# Substitutions in an antibody Fv modelled against NsrR

A lysine in a helix near the C terminus marked the site on NsrR, a bacterial nitrite-sensitive transcriptional repressor. A tyrosine and an aspartate lay in the same helix, and a proline-rich tail followed it. All structures and effects described here were predicted by computation and assessed at the binding interface, not measured.

Target sequence: MYLTQHTDYGLRVLIYTAINDDALVNISTIAVTYGISKSHLMKVVTALVKGGFLHSVRGKGGGLRLAAPPDRINIGSVVRHLEPMQLVECMGENNECLITPSCRLTGILGGAMKSFFTYLDGFTLQDLLNKPTYDLLYEPRIPIAVQ

Starting Fv: VH: DVQLQESGPSLVKPSQTLSLTCSVTGDFHRWRFWSWIRKFPGNRLEYMGYVEKSGSPYYNPSLKSRISITRDTSKNQYYLDLNSVTTEDTATYYCANDAGSYWGQGTLVTVSA VL: DIVLTQSPATLSVTPGNSVSLSCRASQSIDGHLHWYQQKSHESPRLLIKAASKRLSGIPSRFSGSGSGTDFTLSINSVETEDFGMYFCQQSNTDIDTFGGGTKLEIK

Predicted starting complex, target first:
């Protein structure tokens, strides 16, 4: 099992935005920092805003900020929002598996998926913010006080 | 402007505790990590450790039993205590912050009988 | 511990010429490499972060490159104000390490 690129980029956007919380964050800057296409990040950002994890401010001088403090952004919730929830055909809406009503495979895989998210639910975005990541991603901003 | 200034003794006897203060002017509360670095004779730099916003310290393992880094947000200061010093602790001590963007001017501390 | 090896130890150059300074890590540090300049009787000054990101106010003649274990600081058309010590620093771990430095001096 692996996370999609969409979910990976979503988590990266949240990390960058959390670290640079002293100003609105520009999507183009995130794209350059991670070497990711801006068009792909726009889709991810749209999903994160829709999920209530980010706020987007329009216009010149606009940008992104977290919708809640990092210690209140649950990693399991983010992954559930961004990641497809189907492991096998039997779990999807277009199920053509002949044994679905009594299929133990669906139950076993459902249990494994529940265990996966139970583990992730023990973490917040704050848990991903450490000094190595901060040193890498923080854009020093030193506004001289305007009198 | 943001400025960092180290203060404390310039001469410390072996086996004593070296205590330094970093005083910060400017926006102390927005910083996340408060660090101490030292430069030995011969231009070797050593990262000593830091304290994070929560108050949790992280120390260079070579110093772990001897070092303490703490902060006082009400005074805009953070501190270095290094116990049981030897002549090999003679160095210029710097405080630094904000991913290495700000450094104090440094203070030379000589450990000598 | 991650060891950073800087070379050469001393680099003599005539102003106007270009130079490259090397920093090699004992294991991969991805892009967690930063470059500092330190002039005599001054504090270190951060030039380049994250291998290649030049800080605001740093002249465009400075550039950084590399990833993994091999990193380079380039100074195009060295000026007299550039002479001094240059250090690399890794931040891939909570406790950083520094290279031994390269002294850039006038030829």
């Amino acid at each position: 099992m692996y996370l999609t690129q969409h979910t990976d980029y979503g988590l990266r956007v949240l990390i960058y935005t959390a670290i640079n919380d002293d100003a609105l964050v520009n999507i183009s800057t995130i794209a350059v920092t991670y070497g990711i296409s801006k068009s792909h990040l726009m889709k991810v950002v749209t999903a994160l805003v829709k999920g209530g994890f980010l706020h987007s401010v329009r216009g010149k001088g606009g940008g992104l900020r977290l919708a809640a403090p990092p210690d209140r952004i649950n990693i399991g919730s983010v992954v559930r929002h961004l990641e497809p929830m189907q492991l096998v055909e039997c779990m999807g809406e277009n199920n053509e598996c002949l044994i679905t009503p009594s299929c133990r495979l669906t139950g076993i895989l459902g249990g494994a998926m529940k265990s996966f998210f139970t583990y992730l639910d023990g973490f917040t975005l704050q848990d991903l913010l450490n000094k190595p990541t901060y040193d890498l991603l923080y854009e020093p901003r030193i506004p001289i006080a305007v009198q | 402007d943001v400025q960092l200034q180290e203060s404390g003794p310039s001469l410390v006897k072996p086996s004593q505790t070296l205590s330094l203060t970093c005083s910060v002017t400017g926006d102390f509360h927005r910083w996340r990590f408060w660090s101490w670095i030292r430069k030995f004779p011969g231009n070797r730099l050593e990262y000593m450790g830091y304290v994070e916003k929560s108050g949790s310290p992280y120390y260079n393992p070579s110093l772990k039993s001897r070092i303490s880094i703490t902060r006082d947000t009400s005074k805009n200061q953070y501190y270095l205590d290094l116990n049981s010093v030897t002549t090999e602790d003679t160095a210029t001590y710097y405080c630094a912050n904000d991913a290495g963007s700000y450094w104090g001017q440094g203070t030379l501390v000589t450990v000598s009988a | 511990d991650i060891v950073l090896t800087q070379s050469p130890a001393t680099l003599s150059v005539t102003p106007g010429n270009s130079v490259s300074l090397s920093c090699r890590a004992s294991q991969s540090i991805d892009g967690h490499l930063h470059w500092y300049q330190q002039k005599s009787h001054e504090s270190p000054r951060l030039l380049i972060k994250a291998a290649s990101k030049r800080l605001s106010g740093i002249p465009s003649r400075f550039s950084g490159s590399g990833s993994g274990t091999d990193f380079t600081l380039s100074i195009n058309s060295v000026e007299t104000e550039d002479f001094g010590m240059y250090f690399c620093q890794q931040s891939n771990t909570d406790i950083d390490t520094f290279g031994g430095g390269t002294k850039l001096e006038i030829k």

Numbering ran sequentially along each chain. Binder residues are labelled heavy or light, and unlabelled residues belong to the target. Each variant was made from, and compared with, the best design so far, called the reference.

## Light G31S

Light G31S had a neutral predicted effect. This CDR-L1 position only grazed Leu136 as either glycine or serine, and the added hydroxyl found no target partner. The starting design remained the reference.

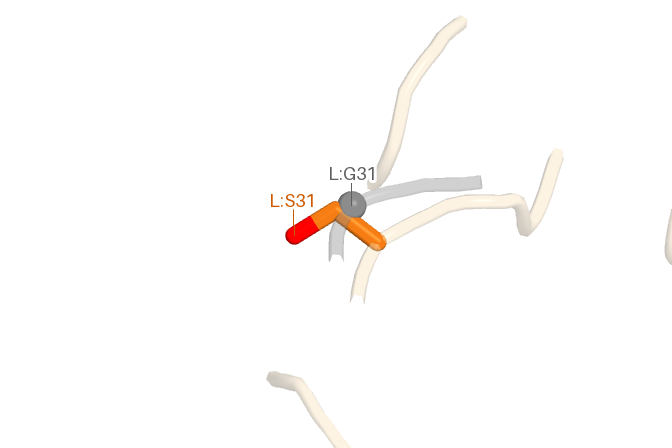
Light G31S, with no target residue near enough to draw; close-ups show the old side chain in gray, the new in orange and target residues in blue. In every panel, a dashed line is a polar contact in that particular model; a bond that most other predictions lack is treated as absent in the text.

## Light D96S

The predicted effect of light D96S was positive, and this variant became the reference. The CDR-L3 aspartate had formed a salt bridge with Lys131 but also sat close to the like-charged Asp135. Serine made no stable target contact, while heavy Ala99 gained packing against Tyr134. Relief of the repulsion probably outweighed the lost salt bridge.

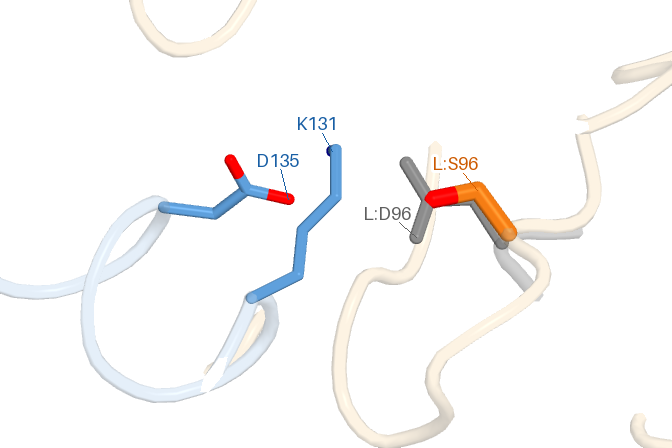
Light D96S with target Lys131 and Asp135.

## Heavy F33Y, heavy E52D and light G31A

Together, heavy F33Y, heavy E52D and light G31A had a positive predicted effect, and all were carried forward. Heavy Phe33 in CDR-H1 had rested against Asn130, Lys131 and Tyr134. Tyrosine kept the packing with Lys131 and Tyr134 and added a hydrogen bond to the Lys131 backbone. Heavy position 52 had no lasting target contact in either form, and light position 31 still only brushed Leu136. The new hydrogen bond was a plausible cause, but no variant isolated it.

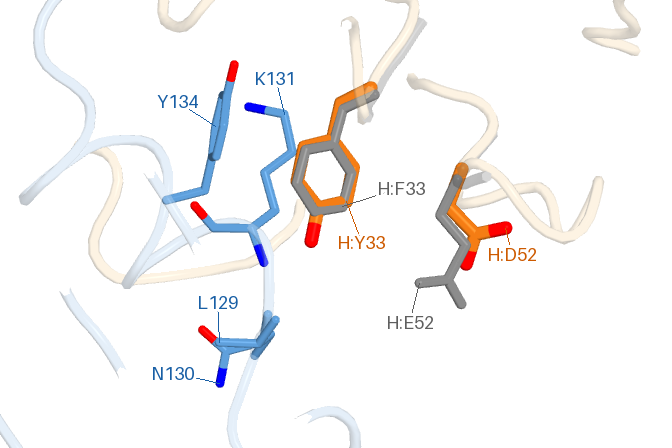
Heavy F33Y and E52D with target Leu129, Asn130, Lys131 and Tyr134.

## Heavy Y102F

Heavy Y102F left the prediction essentially unchanged and was not kept. The CDR-H3 tyrosine had hydrogen-bonded to the Arg141 backbone, whereas phenylalanine lay against Pro143 and Ile144. Nonpolar contact with the tail may have offset the lost bond, although several CDR-H1 contacts also changed.

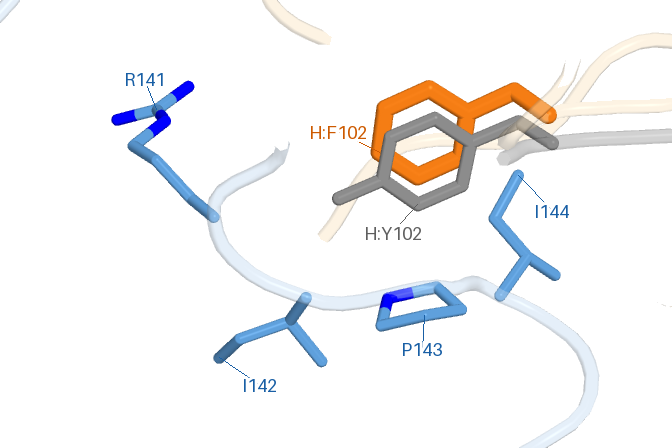
Heavy Y102F with target Arg141, Ile142, Pro143 and Ile144.

## Light S56Y

For light S56Y, the predicted effect was neutral. The CDR-L2 serine had made marginal contact with Ile142, and tyrosine reached Pro143. Aromatic rings often pair well with proline, but this contact brought no evident gain, and the reference kept serine.

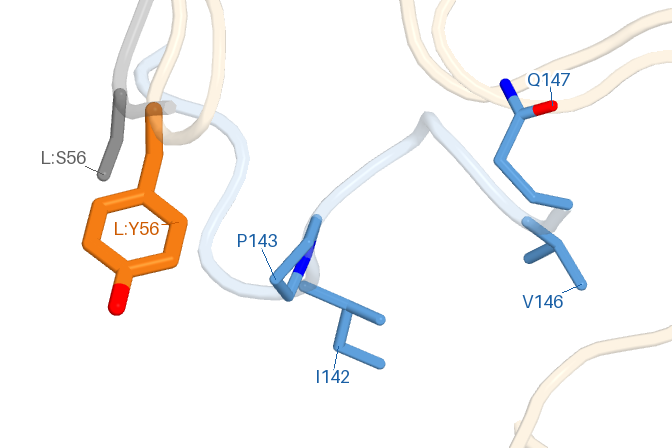
Light S56Y with target Ile142, Pro143, Val146 and Gln147.

## Heavy R32G

Heavy R32G was also neutral in the prediction and was not retained. The CDR-H1 arginine had formed a salt bridge with Asp21, bonded to the Ala18 backbone and leaned on Tyr134. Glycine offered only a backbone hydrogen bond to Tyr134, and the pose shifted. Heavy Asn97 now bonded to Tyr134, and heavy Asp98 left Tyr134 and Tyr138 for a salt bridge with Lys131. The arginine's contacts therefore appeared replaceable.

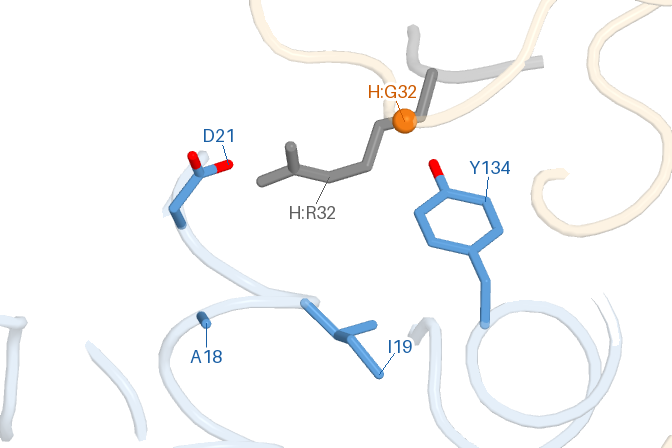
Heavy R32G with target Ala18, Ile19, Asp21 and Tyr134.

## Heavy D98T

Heavy D98T had a negative predicted effect, so the reference stood. The CDR-H3 aspartate had hydrogen-bonded to Tyr134 and Tyr138. In a shifted pose, threonine instead touched Lys131 and bonded to Asp135, while the bonds from heavy Tyr47 to Lys131 and from light Lys49 to the Asp135 backbone disappeared. A carboxylate, which readily accepts bonds from tyrosine hydroxyls, seemed better suited here, despite new contacts elsewhere.

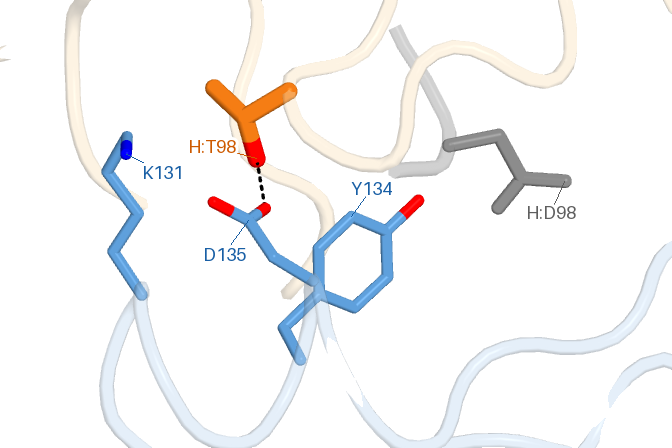
Heavy D98T with target Lys131, Tyr134 and Asp135, the old binder superimposed on the new pose.

## Light N92G

No appreciable predicted effect followed light N92G, and it was not adopted. Both asparagine and glycine merely skirted Pro132, suggesting that this CDR-L3 side chain contributed little.

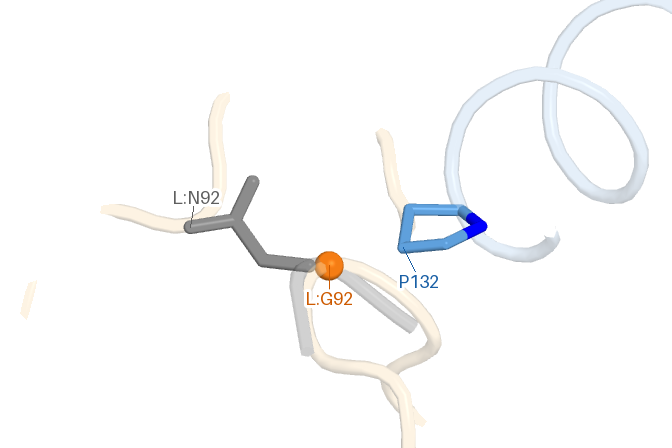
Light N92G with target Pro132.

## Heavy Y102Q

The predicted effect of heavy Y102Q was neutral, leaving the reference in place. Glutamine gave up the bond to the Arg141 backbone and only brushed Arg141 and Pro143. Heavy Asp98 also lost its bond to Tyr134. Taken with the phenylalanine variant, this suggested that neither hydroxyl nor ring was essential in this pose.

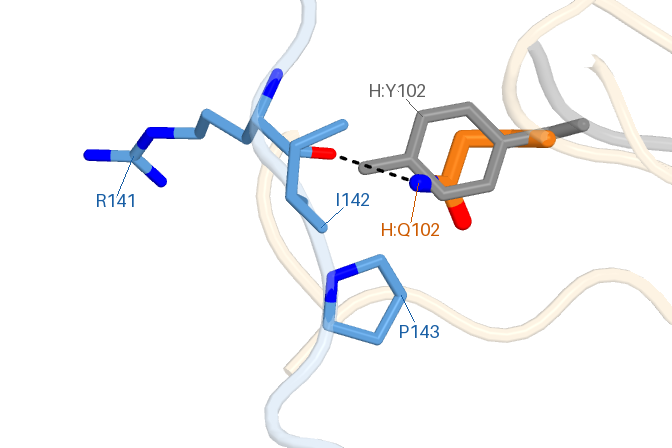
Heavy Y102Q with target Arg141, Ile142 and Pro143.

## Heavy S101T, light T93V and light D94P

Combining heavy S101T, light T93V and light D94P gave a negative predicted effect, and none was kept. Heavy position 101 stayed against Pro140, and light position 93 stayed at the fringe of Pro132. Light Asp94 had grazed Lys131 and Pro132, whereas proline sat against Pro132. These contacts did not explain the decline.

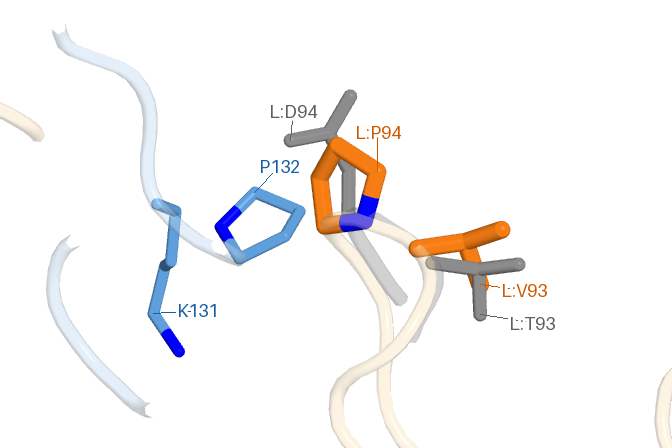
Light D94P and T93V with target Lys131 and Pro132.

## Heavy R30G, Y33R and Y50H

Heavy R30G, Y33R and Y50H produced a strongly negative predicted effect and were discarded. Heavy Arg30 had formed a salt bridge with Asp22, though near the like-charged Arg141. Heavy Tyr33 and Tyr50 had both lain against Lys131, with the former also contacting Tyr134. The variant could not be placed reliably on the target. Replacing the tyrosines around a lysine, one of them with a positive charge, was a plausible cause, but the substitutions were not separated.

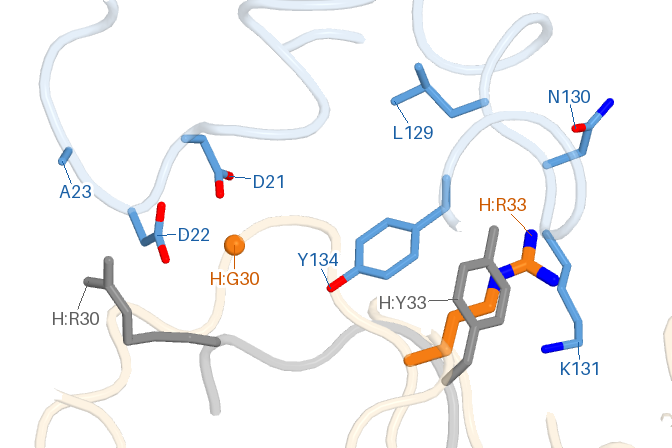
Heavy Y33R and R30G with target residues including Asp22, Lys131 and Tyr134.

## Heavy R32P

With heavy R32P the predicted effect was positive, and the variant became the reference. Proline abandoned the arginine's bonds to Ala18 and Asp21 but stayed against Tyr134. The pose shifted, and heavy Asp98 lost contacts with Tyr134 and Tyr138. The heavy N terminus now engaged the tail: heavy Asp1 met Ala145, while heavy Val2 contacted Ile142 and formed a backbone-to-backbone hydrogen bond with Pro143. Because glycine had given no gain, proline's constraint on the loop probably mattered more than removal of the arginine.

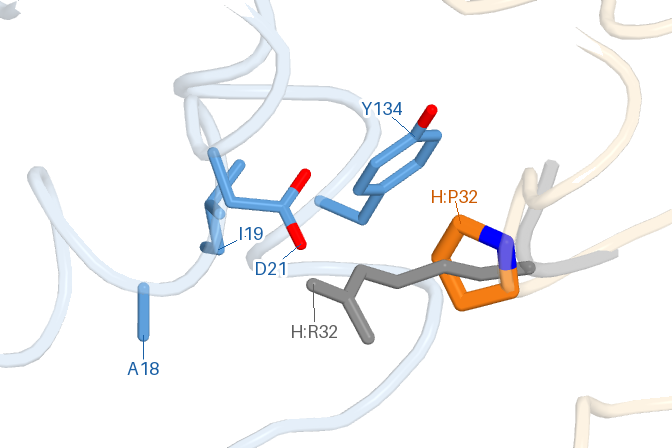
Heavy R32P with target Ala18, Ile19, Asp21 and Tyr134.

## Heavy W31Q

Heavy W31Q was negative in its predicted effect and was dropped. The CDR-H1 tryptophan had only lightly touched Tyr134 and Tyr138, whereas glutamine hydrogen-bonded to both and to Asp22. However, heavy Asp1 lost Ala145, and heavy Val2 lost its backbone bonds to Pro143 and Ala145. The tryptophan may have supported a loop shape that allowed this pairing with the tail.

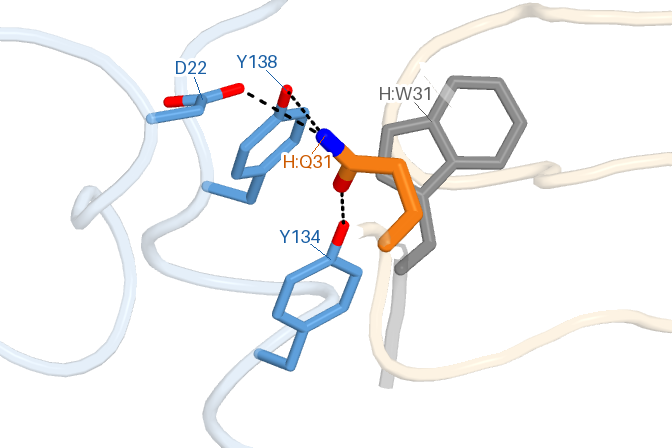
Heavy W31Q with target Asp22, Tyr134 and Tyr138.

## Heavy A99W, heavy G100Y and light N92Y

A large negative predicted effect accompanied heavy A99W, heavy G100Y and light N92Y, so the reference was unchanged. Heavy Ala99 had nestled against Tyr134, Asp135 and Tyr138, but tryptophan only skimmed Asp135. Heavy position 100 went from slight contact with Tyr138 and Pro140 to packing against Tyr138, and light position 92 remained peripheral. Heavy Asp1 and Val2 lost tail contacts. The added bulk in CDR-H3 may not have fitted, though no single substitution could be blamed.

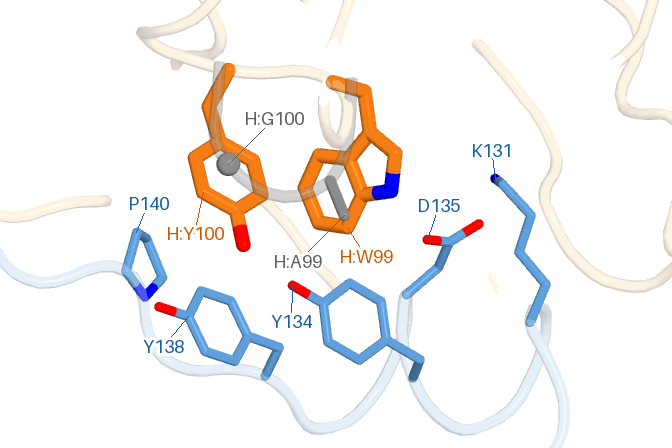
Heavy A99W and G100Y with target residues including Tyr134, Asp135 and Tyr138, the old binder superimposed on the new pose.

## Heavy Y50F, heavy Y102G and light D94I

The predicted effect of heavy Y50F, heavy Y102G and light D94I was strongly negative, and the set was not kept. Heavy Phe50 preserved the packing with Lys131, and light Ile94 gained closer contact with Pro132. In the current reference, heavy Tyr102 lay against Pro140, Ile142 and Ile144 and bonded to the Ile142 backbone. Glycine kept none of this, and heavy Val2 also lost its backbone pairing. Heavy position 102 may have become more important in this pose than when it tolerated glutamine, but the other substitutions could have contributed.

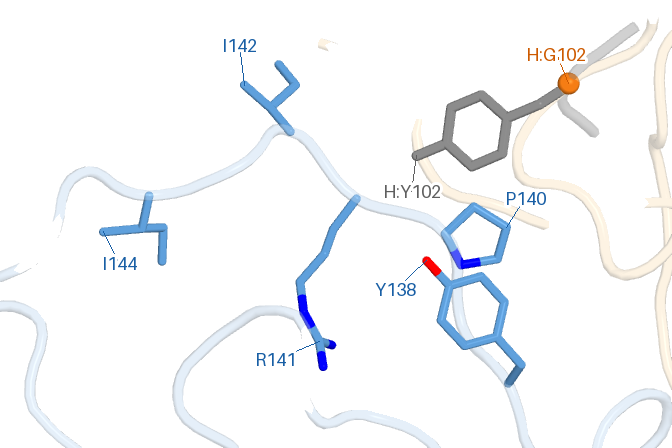
Heavy Y102G with target Tyr138, Pro140, Arg141, Ile142 and Ile144.

## Heavy P32I

Heavy P32I had a strongly negative predicted effect, so proline stayed. Isoleucine still lay against Tyr134, but the pose shifted. Heavy Tyr33 gained contact with Asp135, while heavy Asp1 lost Ala145 and heavy Val2 lost its backbone bonds to the tail. Across arginine, glycine, proline and isoleucine, loop geometry seemed a better explanation than nonpolar contact alone.

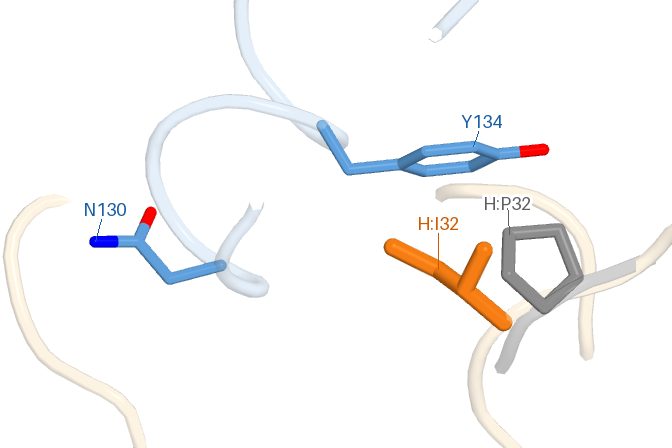
Heavy P32I with target Asn130 and Tyr134.

## The resulting design

The best design carried heavy R32P, F33Y and E52D with light G31A and D96S. Its predicted interface was confidently modelled and far better than that of the start.

Final Fv: VH: DVQLQESGPSLVKPSQTLSLTCSVTGDFHRWPYWSWIRKFPGNRLEYMGYVDKSGSPYYNPSLKSRISITRDTSKNQYYLDLNSVTTEDTATYYCANDAGSYWGQGTLVTVSA VL: DIVLTQSPATLSVTPGNSVSLSCRASQSIDAHLHWYQQKSHESPRLLIKAASKRLSGIPSRFSGSGSGTDFTLSINSVETEDFGMYFCQQSNTDISTFGGGTKLEIK

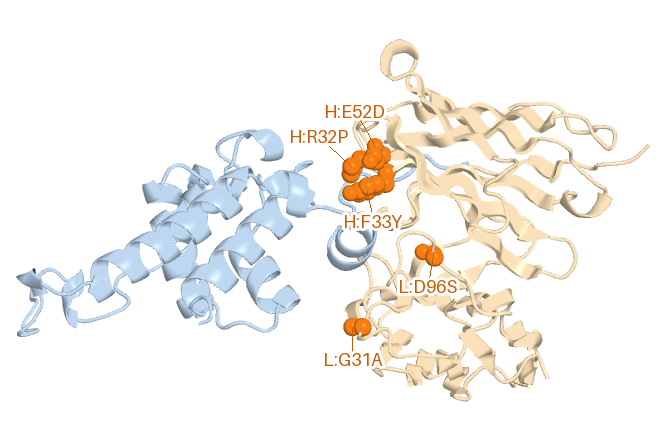
The final complex, with the target in pale blue, the binder in pale orange and side chains differing from the start as orange spheres.

## What the predictions favored

The predictions favored a binder that held both the helix and the tail. Lys131 was surrounded by aromatic and acidic side chains: heavy Tyr33, Tyr47 and Tyr50, with a salt bridge from heavy Asp98. Tyr134 was met by heavy Pro32, Tyr33, a hydrogen bond from heavy Asn97 and the small heavy Ala99, which also fitted against Asp135 and Tyr138.

Along the tail, the favored pose placed the ring of heavy Tyr102 against Pro140, Ile142 and Ile144 and paired the heavy Val2 backbone with Pro143 and Ala145. Light Lys49 bonded to the target backbone, and light Lys53 complemented Glu139.

The predictions disfavored aspartate at light position 96, threonine at heavy 98, glutamine at heavy 31 and isoleucine at heavy 32. With less certain attribution, they also argued against arginine at heavy 33, bulk at heavy 99 and 100, and glycine at heavy 102. Single substitutions at the light-chain periphery made little difference, and extra hydrogen bonds did not help when the pairing with the tail was lost.